Scientist: The target is the leucine-responsive regulatory protein of Gammaproteobacteria, and the binder is a 65-residue minibinder.

Target sequence: MLVKRTPVWVQIELKAHNAESFARFEALVHDTPEVTECVAVGGGVDYLVKFEATTIDTYQRLIDEWLVSDVGIERYFTYIVTKTVKRPSASISIDDLAT

Starting binder: QKYPRSEYLVQADDEKNENYQEGVSFIKRQFKRYTGKDADVSTYDGVTLRPYRSGNRKGLMLYVQ

Predicted structure:
């Protein structure tokens, strides 16, 4: 029936801040279907990553794989979501409803 | 240099929240992974497990130095 998911937000800081390092990390994100959102930010954090299509156990395996990969994660902070106060509106939902 | 510096955090205004309980269990498992100790200790080998309160919210935090 429905599969229980525990959404997880992760702050990522990379060891190196150059085009190659960013491209390598972003390629890994694109290749990880459990990641449903990823944005580049600043202020001592390189990326915010949302793992949504996963269980906590799946997240643990994925982040462990990311840590041993060659993408060079320096630091990561895991925030386990206990309440979704507001969901983003789907961009097509407004136009589709008008049709 | 076994793992990068990391933090794990969960909090809720209702400790019966299912994701909160799962998060607490997960964080305690990470403490065991890093230290080999059950999560009854607050600090061991550069890893700190700390309960906290933020107003009416309860939380658990683990950080690795």
């Amino acid at each position: 029936m429905l599969v229980k998911r525990t959404p997880v937000w992760v702050q990522i800081e990379l060891k190196a801040h150059n085009a190659e390092s960013f491209a390598r990390f972003e390629a890994l994100v694109h290749d990880t279907p459990e990641v449903t959102e990823c944005v580049a930010v600043g202020g001592g954090v390189d990326y915010l990553v949302k793992f949504e299509a996963t269980t906590i156990d799946t997240y643990q395996r994925l982040i462990d794989e990311w840590l041993v990969s060659d993408v060079g994660i320096e630091r990561y902070f895991t925030y386990i979501v206990t309440k979704t106060v507001k969901r983003p509106s789907a961009s097509i939902s407004i136009d589709d409803l008008a049709t | 240099q076994k793992y990068p510096r990391s933090e794990y955090l969960v909090q809720a205004d209702d400790e019966k929240n299912e994701n909160y309980q799962e998060g607490v269990s997960f964080i305690k498992r990470q403490f065991k992974r890093y230290t080999g100790k059950d999560a009854d200790v607050s600090t061991y080998d550069g890893v700190t497990l700390r309960p906290y309160r933020s107003g009416n919210r309860k939380g658990l935090m683990l950080y690795v130095q």

Where do they meet?

Colleague: The binder's first strand pairs with the target strand running from Tyr76 to Ile80. Its first helix lies against target Ile56, Asp57, Gln60 and Asp64, and reaches target loop residues Lys4, Thr6 and Thr82. Every structure here, and every gain, loss or neutral result, is computed rather than measured.

Scientist: What do P4S, R5Y, E7K and E22A do together? Binder loop residue Pro4 touches target Leu67 and Tyr76, strand residues Arg5 and Glu7 touch target Arg75 and Phe77 respectively, and helical Glu22 forms a salt bridge with target Lys4.

Colleague: Predicted binding is essentially unchanged, so the starting binder remains the parent sequence. Binder Tyr5 rests against target Arg75 and Phe77 without the former charge repulsion, but Ala22 loses the salt bridge and a hydrogen bond to target Thr6. Gains and losses may cancel.

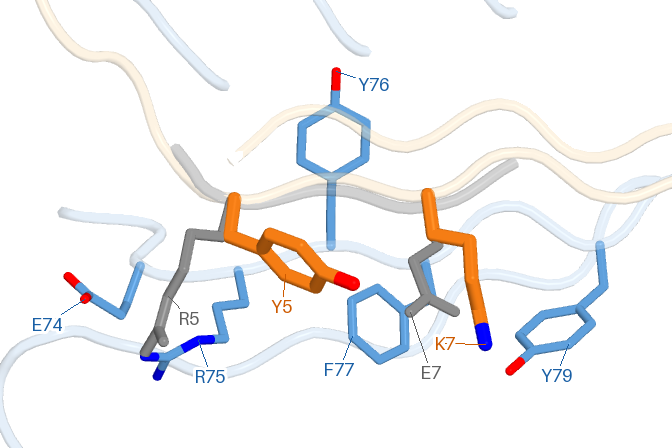
R5Y and E7K beside target Arg75, Tyr76 and Phe77, with old side chains gray, new ones orange and target residues blue. In every panel, a dashed line is a polar contact in that particular model; the text counts only contacts that most of the models share.

Scientist: What about E7R with K16S? Binder Glu7 pairs through its backbone with target Tyr76 and Thr78, while the binder's Lys16, in a loop, has no lasting contact.

Colleague: Predicted binding is improved, and this becomes the parent sequence. Binder Arg7 keeps the pairing and the contact with target Phe77, and Ser16 stays off the interface. The contacts explain neither the gain nor which mutation supplies it.

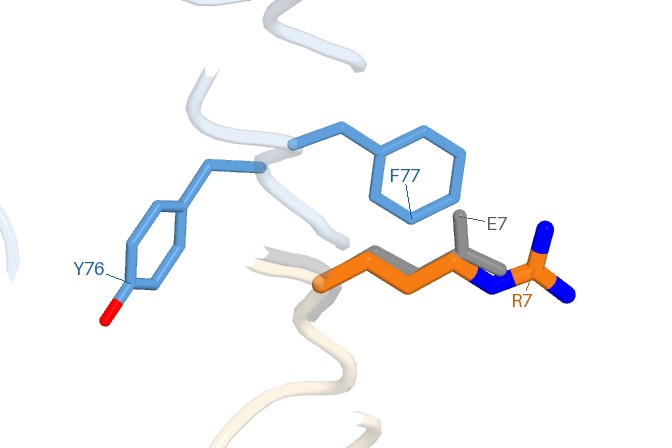
E7R beside target Tyr76 and Phe77.

Scientist: And V41F, in a binder loop that makes no stable contact with the target?

Colleague: This mutation improves predicted binding and is carried forward. Binder Phe41 doesn't engage the target either. Its larger ring might support the binder's own fold, but that is conjecture.

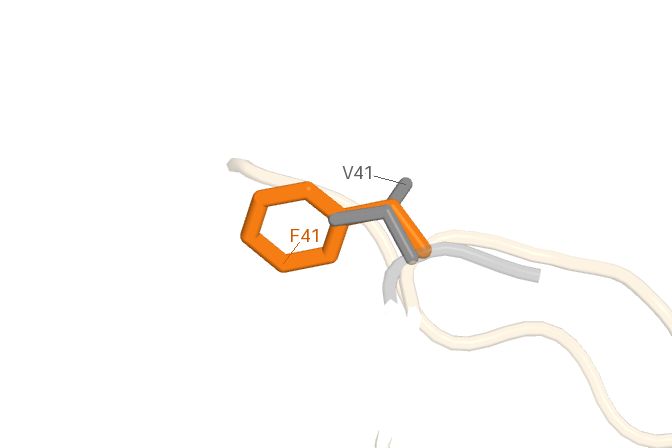
V41F, with no target residue close enough to draw.

Scientist: How about V24A and Q30M in the binder's helix? Val24 is off the interface, and Gln30 lies against target Gln60.

Colleague: Predicted binding stays about level, and neither is kept. Binder Met30 also lies against target Gln60, so a similarly long side chain seems able to stand in.

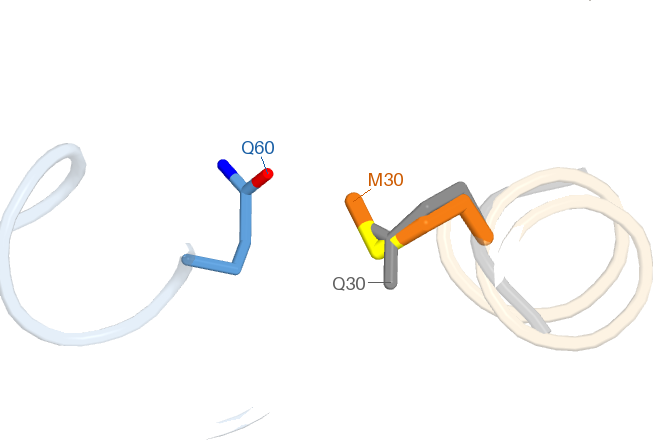
Q30M beside target Gln60.

Scientist: Consider L9V, Q11N, E18D and F26W. In the binder's strand, Leu9 touches target Tyr79 and the Gln11 backbone bonds to target Thr82. In its helix, Glu18 grazes target Lys4, and Phe26 sits among target Ile56, Asp57, Gln60 and Ile80.

Colleague: Predicted binding is greatly reduced, so the parent sequence stays. Binder Val9 keeps its backbone pairing but no longer reaches target Tyr79. Binder Trp26 adds contacts with target Tyr59 and Thr78, while binder Tyr8 loses hold of target Gln60. Lost strand packing or crowding by tryptophan could be responsible, though neither is isolated.

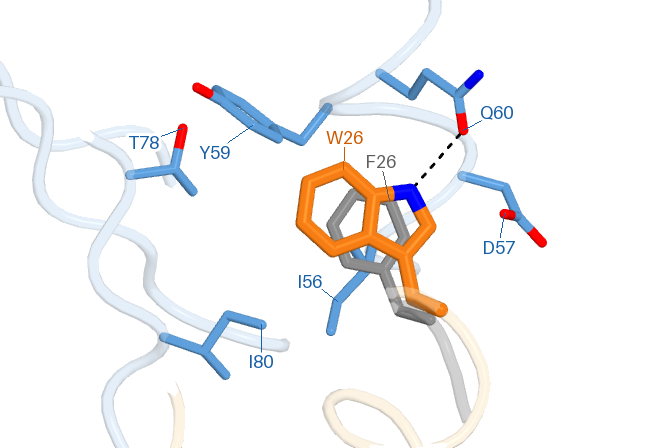
F26W among target Ile56, Tyr59, Gln60, Thr78 and Ile80.

Scientist: What happens with R5S, R7M, Q11L and T43D? Binder Arg5 sits by target Arg75, Arg7 hydrogen-bonds to target Tyr79 in the current parent, and Gln11 bonds to target Thr82. Thr43, in the binder's second strand, has no target partner.

Colleague: There is little change in predicted binding, and the design is set aside. Binder Ser5 removes a repulsion, Met7 trades its side-chain hydrogen bond for packing against target Tyr79, and the backbone bonds survive. That may be why the strand tolerates these changes.

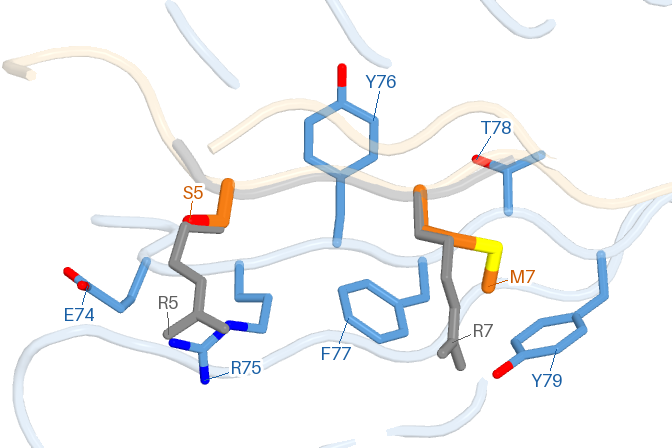
R7M and R5S beside target Arg75, Phe77 and Tyr79.

Scientist: And Q11L alone, where the binder's backbone bonds to target Thr82?

Colleague: It reduces predicted binding and is not kept. The backbone bond persists, while binder Asn19 stops packing against target Thr82. Whether that causes the drop is unclear.

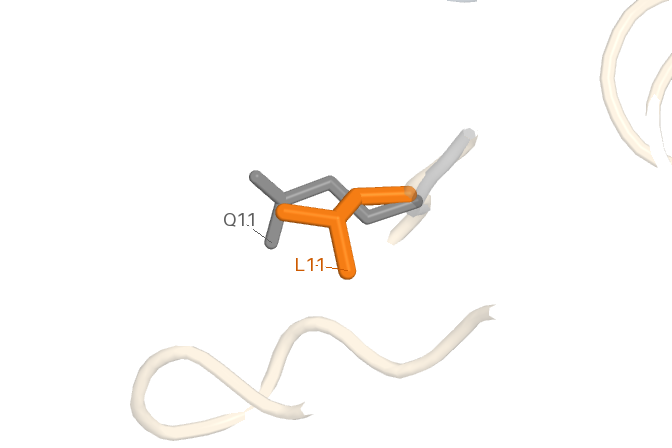
Q11L, with no target residue near enough to show.

Scientist: What of D13K, N19I, E22Q and R33K? Binder loop residue Asp13 brushes target Lys83. In the binder's helix, Asn19 hydrogen-bonds to target Thr6 and Val81, Glu22 also bonds to Thr6, and Arg33 pairs with target Asp64.

Colleague: Predicted binding is reduced, leaving the parent sequence in place. Binder Lys33 preserves the salt bridge, but Ile19 cannot make side-chain hydrogen bonds, and Gln22 shifts toward target Val3 and Lys4. Binder Phe26 and Ile27 both lose target Ile80, suggesting that the original polar contacts help seat the helix.

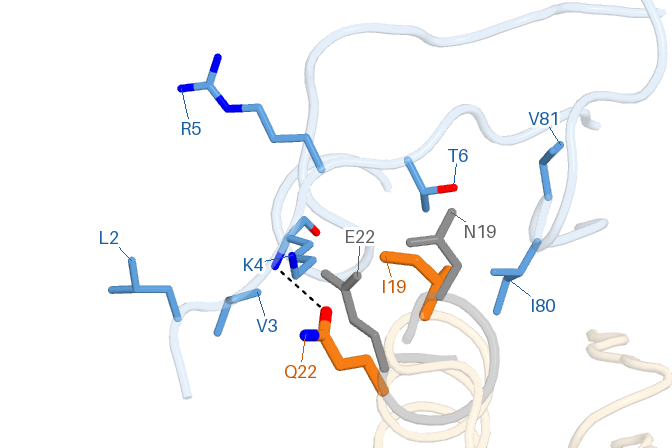
N19I and E22Q near target Val3, Lys4, Thr6 and Val81.

Scientist: Suppose the mutations are Q11R, Y20R, E22K and Y34F. Binder Gln11 and helical Tyr20 contact target Thr82, Glu22 contacts target Thr6 and Ile56, and Tyr34, further along the helix, skims target Tyr76.

Colleague: Predicted binding is sharply reduced, and the design is dropped. No reliable bound arrangement emerges, so the new contacts are unknown. Added positive charge near target Lys4 is one possible cause.

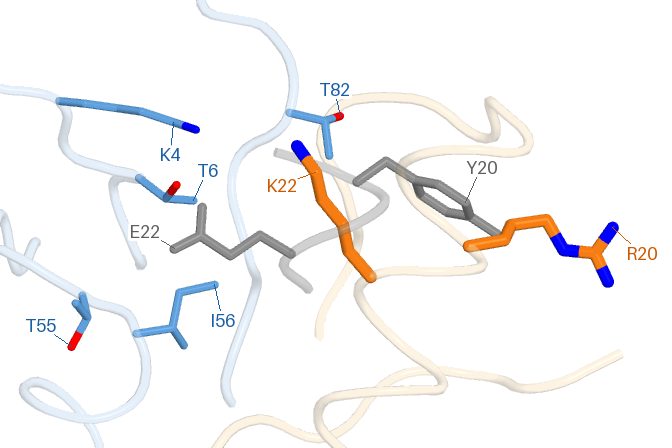
E22K and Y20R laid onto the parent's pose, near target Lys4, Thr6, Ile56 and Thr82.

Scientist: What does Q30M do by itself, next to target Gln60?

Colleague: It leaves predicted binding about the same and isn't adopted. Binder Met30 maintains that contact, and although binder Phe26 slips off target Ile80, no clear cost appears.

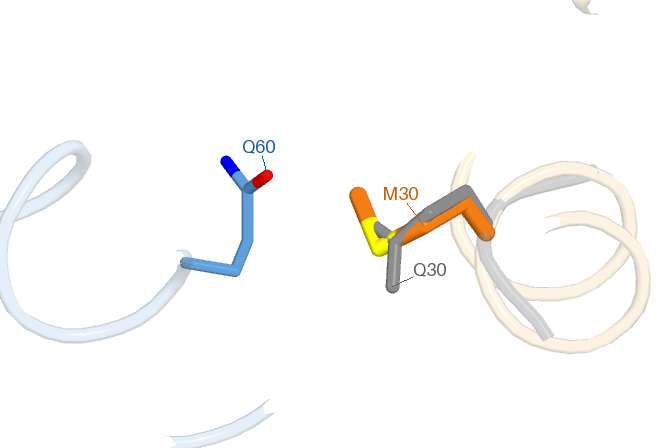
Q30M next to target Gln60.

Scientist: And Q30M with S54R? Binder Gln30 touches target Gln60, whereas Ser54, in the binder's third strand, is outside the interface.

Colleague: Predicted binding is again effectively unchanged, and the parent sequence stands. Binder Met30 still meets target Gln60 and Arg54 finds no partner, which fits the neutral result.

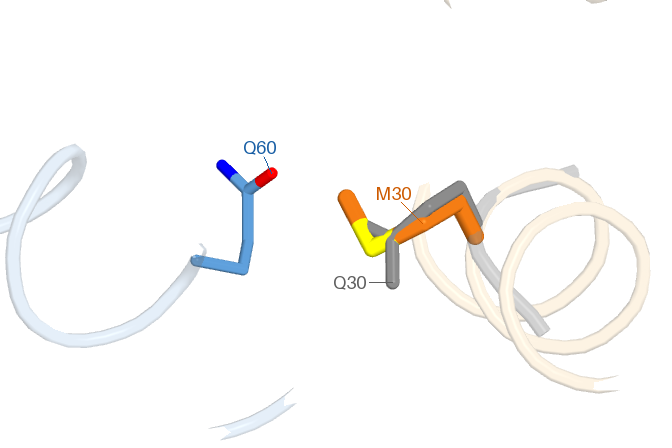
Q30M with target Gln60.

Scientist: How do R7F, E18I, E22K and F26G fare? Binder Arg7 contacts target Phe77 and Tyr79, Glu18 and Glu22 lie by target Lys4 and Thr6, and Phe26 spans target Ile56 and Ile80.

Colleague: The reduction in predicted binding is large, so none is kept. Binder Phe7 packs against both target rings, but Gly26 and Lys22 make only glancing contacts, and binder Asn19 loses target Val81 and Thr82. Removing the Phe26 ring probably leaves a hydrophobic gap, though the charge reversal may also contribute.

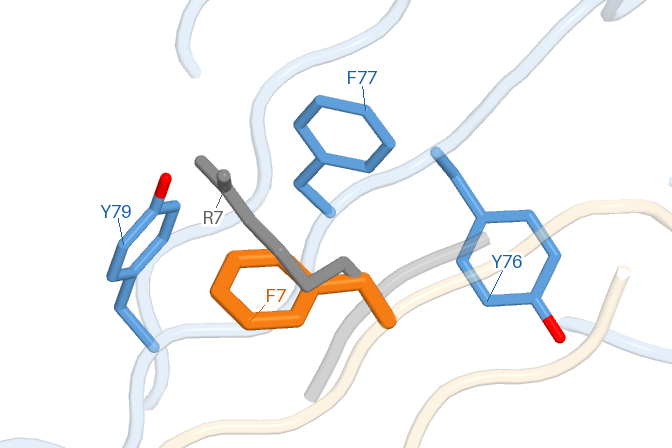
R7F beside target Tyr76, Phe77 and Tyr79.

Scientist: What about Q11L with S25A? Binder Gln11 has its backbone bond to target Thr82, and the binder's helical Ser25 has no regular target contact.

Colleague: Predicted binding holds roughly steady, with no change of parent. The backbone bond remains, and binder Ala25 stays clear of the target. Alanine favors helices, which might offset the cost of Q11L. Binder Asn19 again loses target Thr82, so that loss alone doesn't decide the outcome.

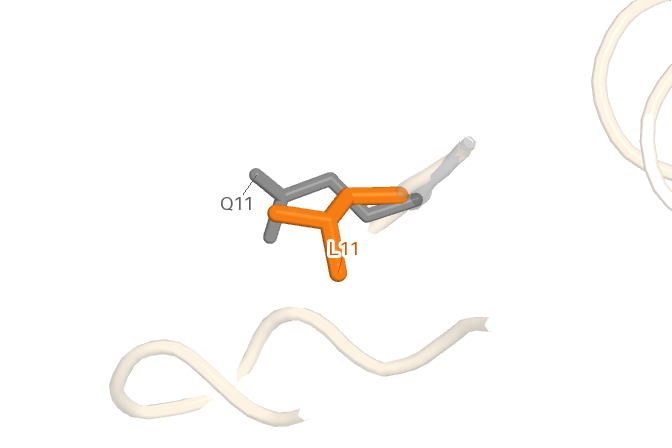
Q11L, with no target residue within drawing range.

Scientist: And Q11L with Q30M, replacing the glutamines that contact target Thr82 and Gln60?

Colleague: This pair reduces predicted binding and is discarded. Both contacts survive, while binder Asn19 loses its packing against target Thr82. The single mutations point to Q11L as the likelier cause.

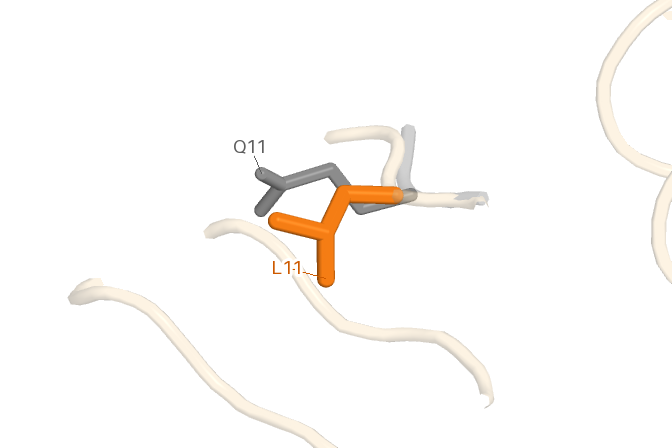
Q11L, without any target residue close enough to appear.

Scientist: What does D13E do, where the binder's loop lightly touches target Lys83?

Colleague: Predicted binding is practically unchanged, so Asp13 stays. Binder Glu13 keeps the charge but has no persistent contact, suggesting that the original touch matters little.

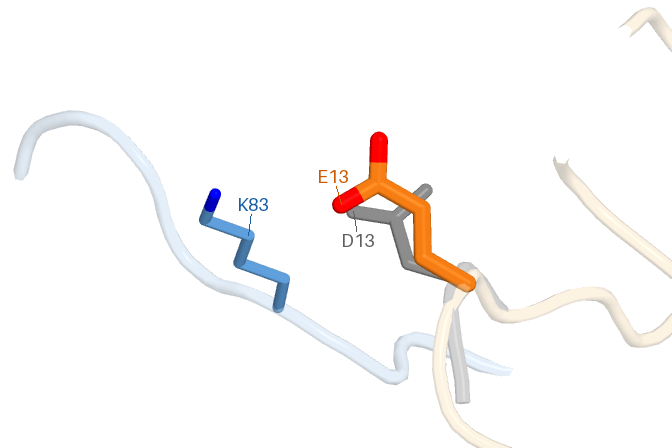
D13E near target Lys83.

Scientist: And S54R alone, at that binder strand position outside the interface?

Colleague: It makes no appreciable difference to predicted binding and is left out. Binder Arg54 doesn't engage the target either, which is probably why.

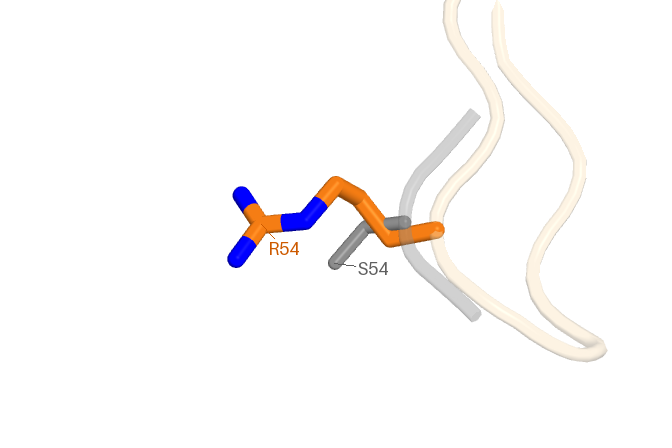
S54R, with no target residue near enough to draw.

Scientist: What about Q11L, S25A, R50E and Y63T? Binder Gln11 bonds to target Thr82. The binder's Ser25, third-strand Arg50 and fourth-strand Tyr63 have no lasting target contacts.

Colleague: Predicted binding is improved, making this the parent sequence. Binder Leu11 keeps the backbone bond, and the other three stay off the interface. Elsewhere, binder Pro4 meets target Phe77, and binder Ser6 and Gln30 gain hydrogen bonds to the target's Tyr76 backbone and Gln60, although binder Asn19 loses target Thr82. Since Q11L with S25A is neutral, R50E, Y63T or both likely help, perhaps by adjusting the binder's sheet.

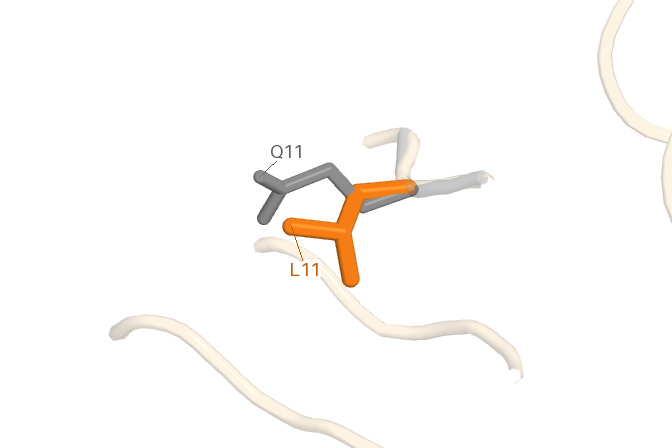
Q11L, with no target residue close enough to include.

Scientist: Which design comes out best overall?

Colleague: That one, carrying E7R, Q11L, K16S, S25A, V41F, R50E and Y63T. Its predicted binding is greatly improved over the start, and its interface is modelled with confidence.

Final binder: QKYPRSRYLVLADDESNENYQEGVAFIKRQFKRYTGKDADFSTYDGVTLEPYRSGNRKGLMLTVQ

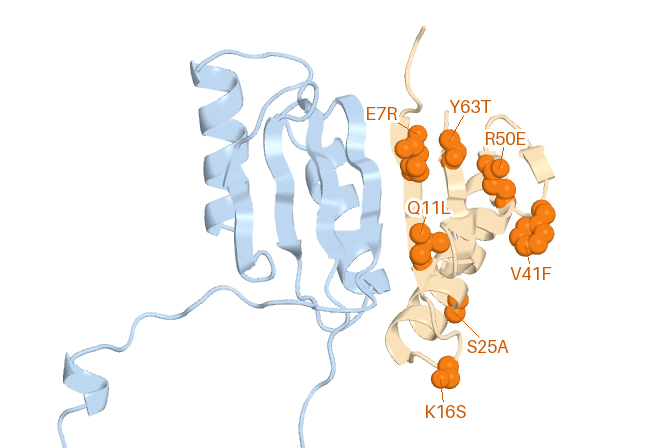
The final complex, with the target pale blue, the binder pale orange and side chains that differ from the start as orange spheres.

Scientist: So what does this target want from a binder?

Colleague: The predictions favor a strand whose backbone, at binder positions 5, 7 and 9, pairs with target Tyr76, Thr78 and Ile80. Positions 5 and 7 accept varied side chains. Binder Tyr8 offers a ring and hydroxyl to target Gln60 and Tyr76, and binder Leu9 is long enough to reach target Tyr79.

In the binder's helix, they favor hydrophobic Phe26 against target Ile56 and Ile80, hydrogen-bonding Asn19 and Glu22 by target Lys4 and Thr6, and positive residues at 29 and 33 facing target Asp57 and Asp64. Position 30 takes glutamine or methionine.

They disfavor designs that enlarge or remove the binder's ring at 26, shorten Leu9, make 19 hydrophobic or put lysine at 22, though each warning comes from combined mutations. Q11L is unfavorable alone but acceptable in some combinations. With the main contacts preserved, positions away from the interface can also improve predicted binding, as V41F shows.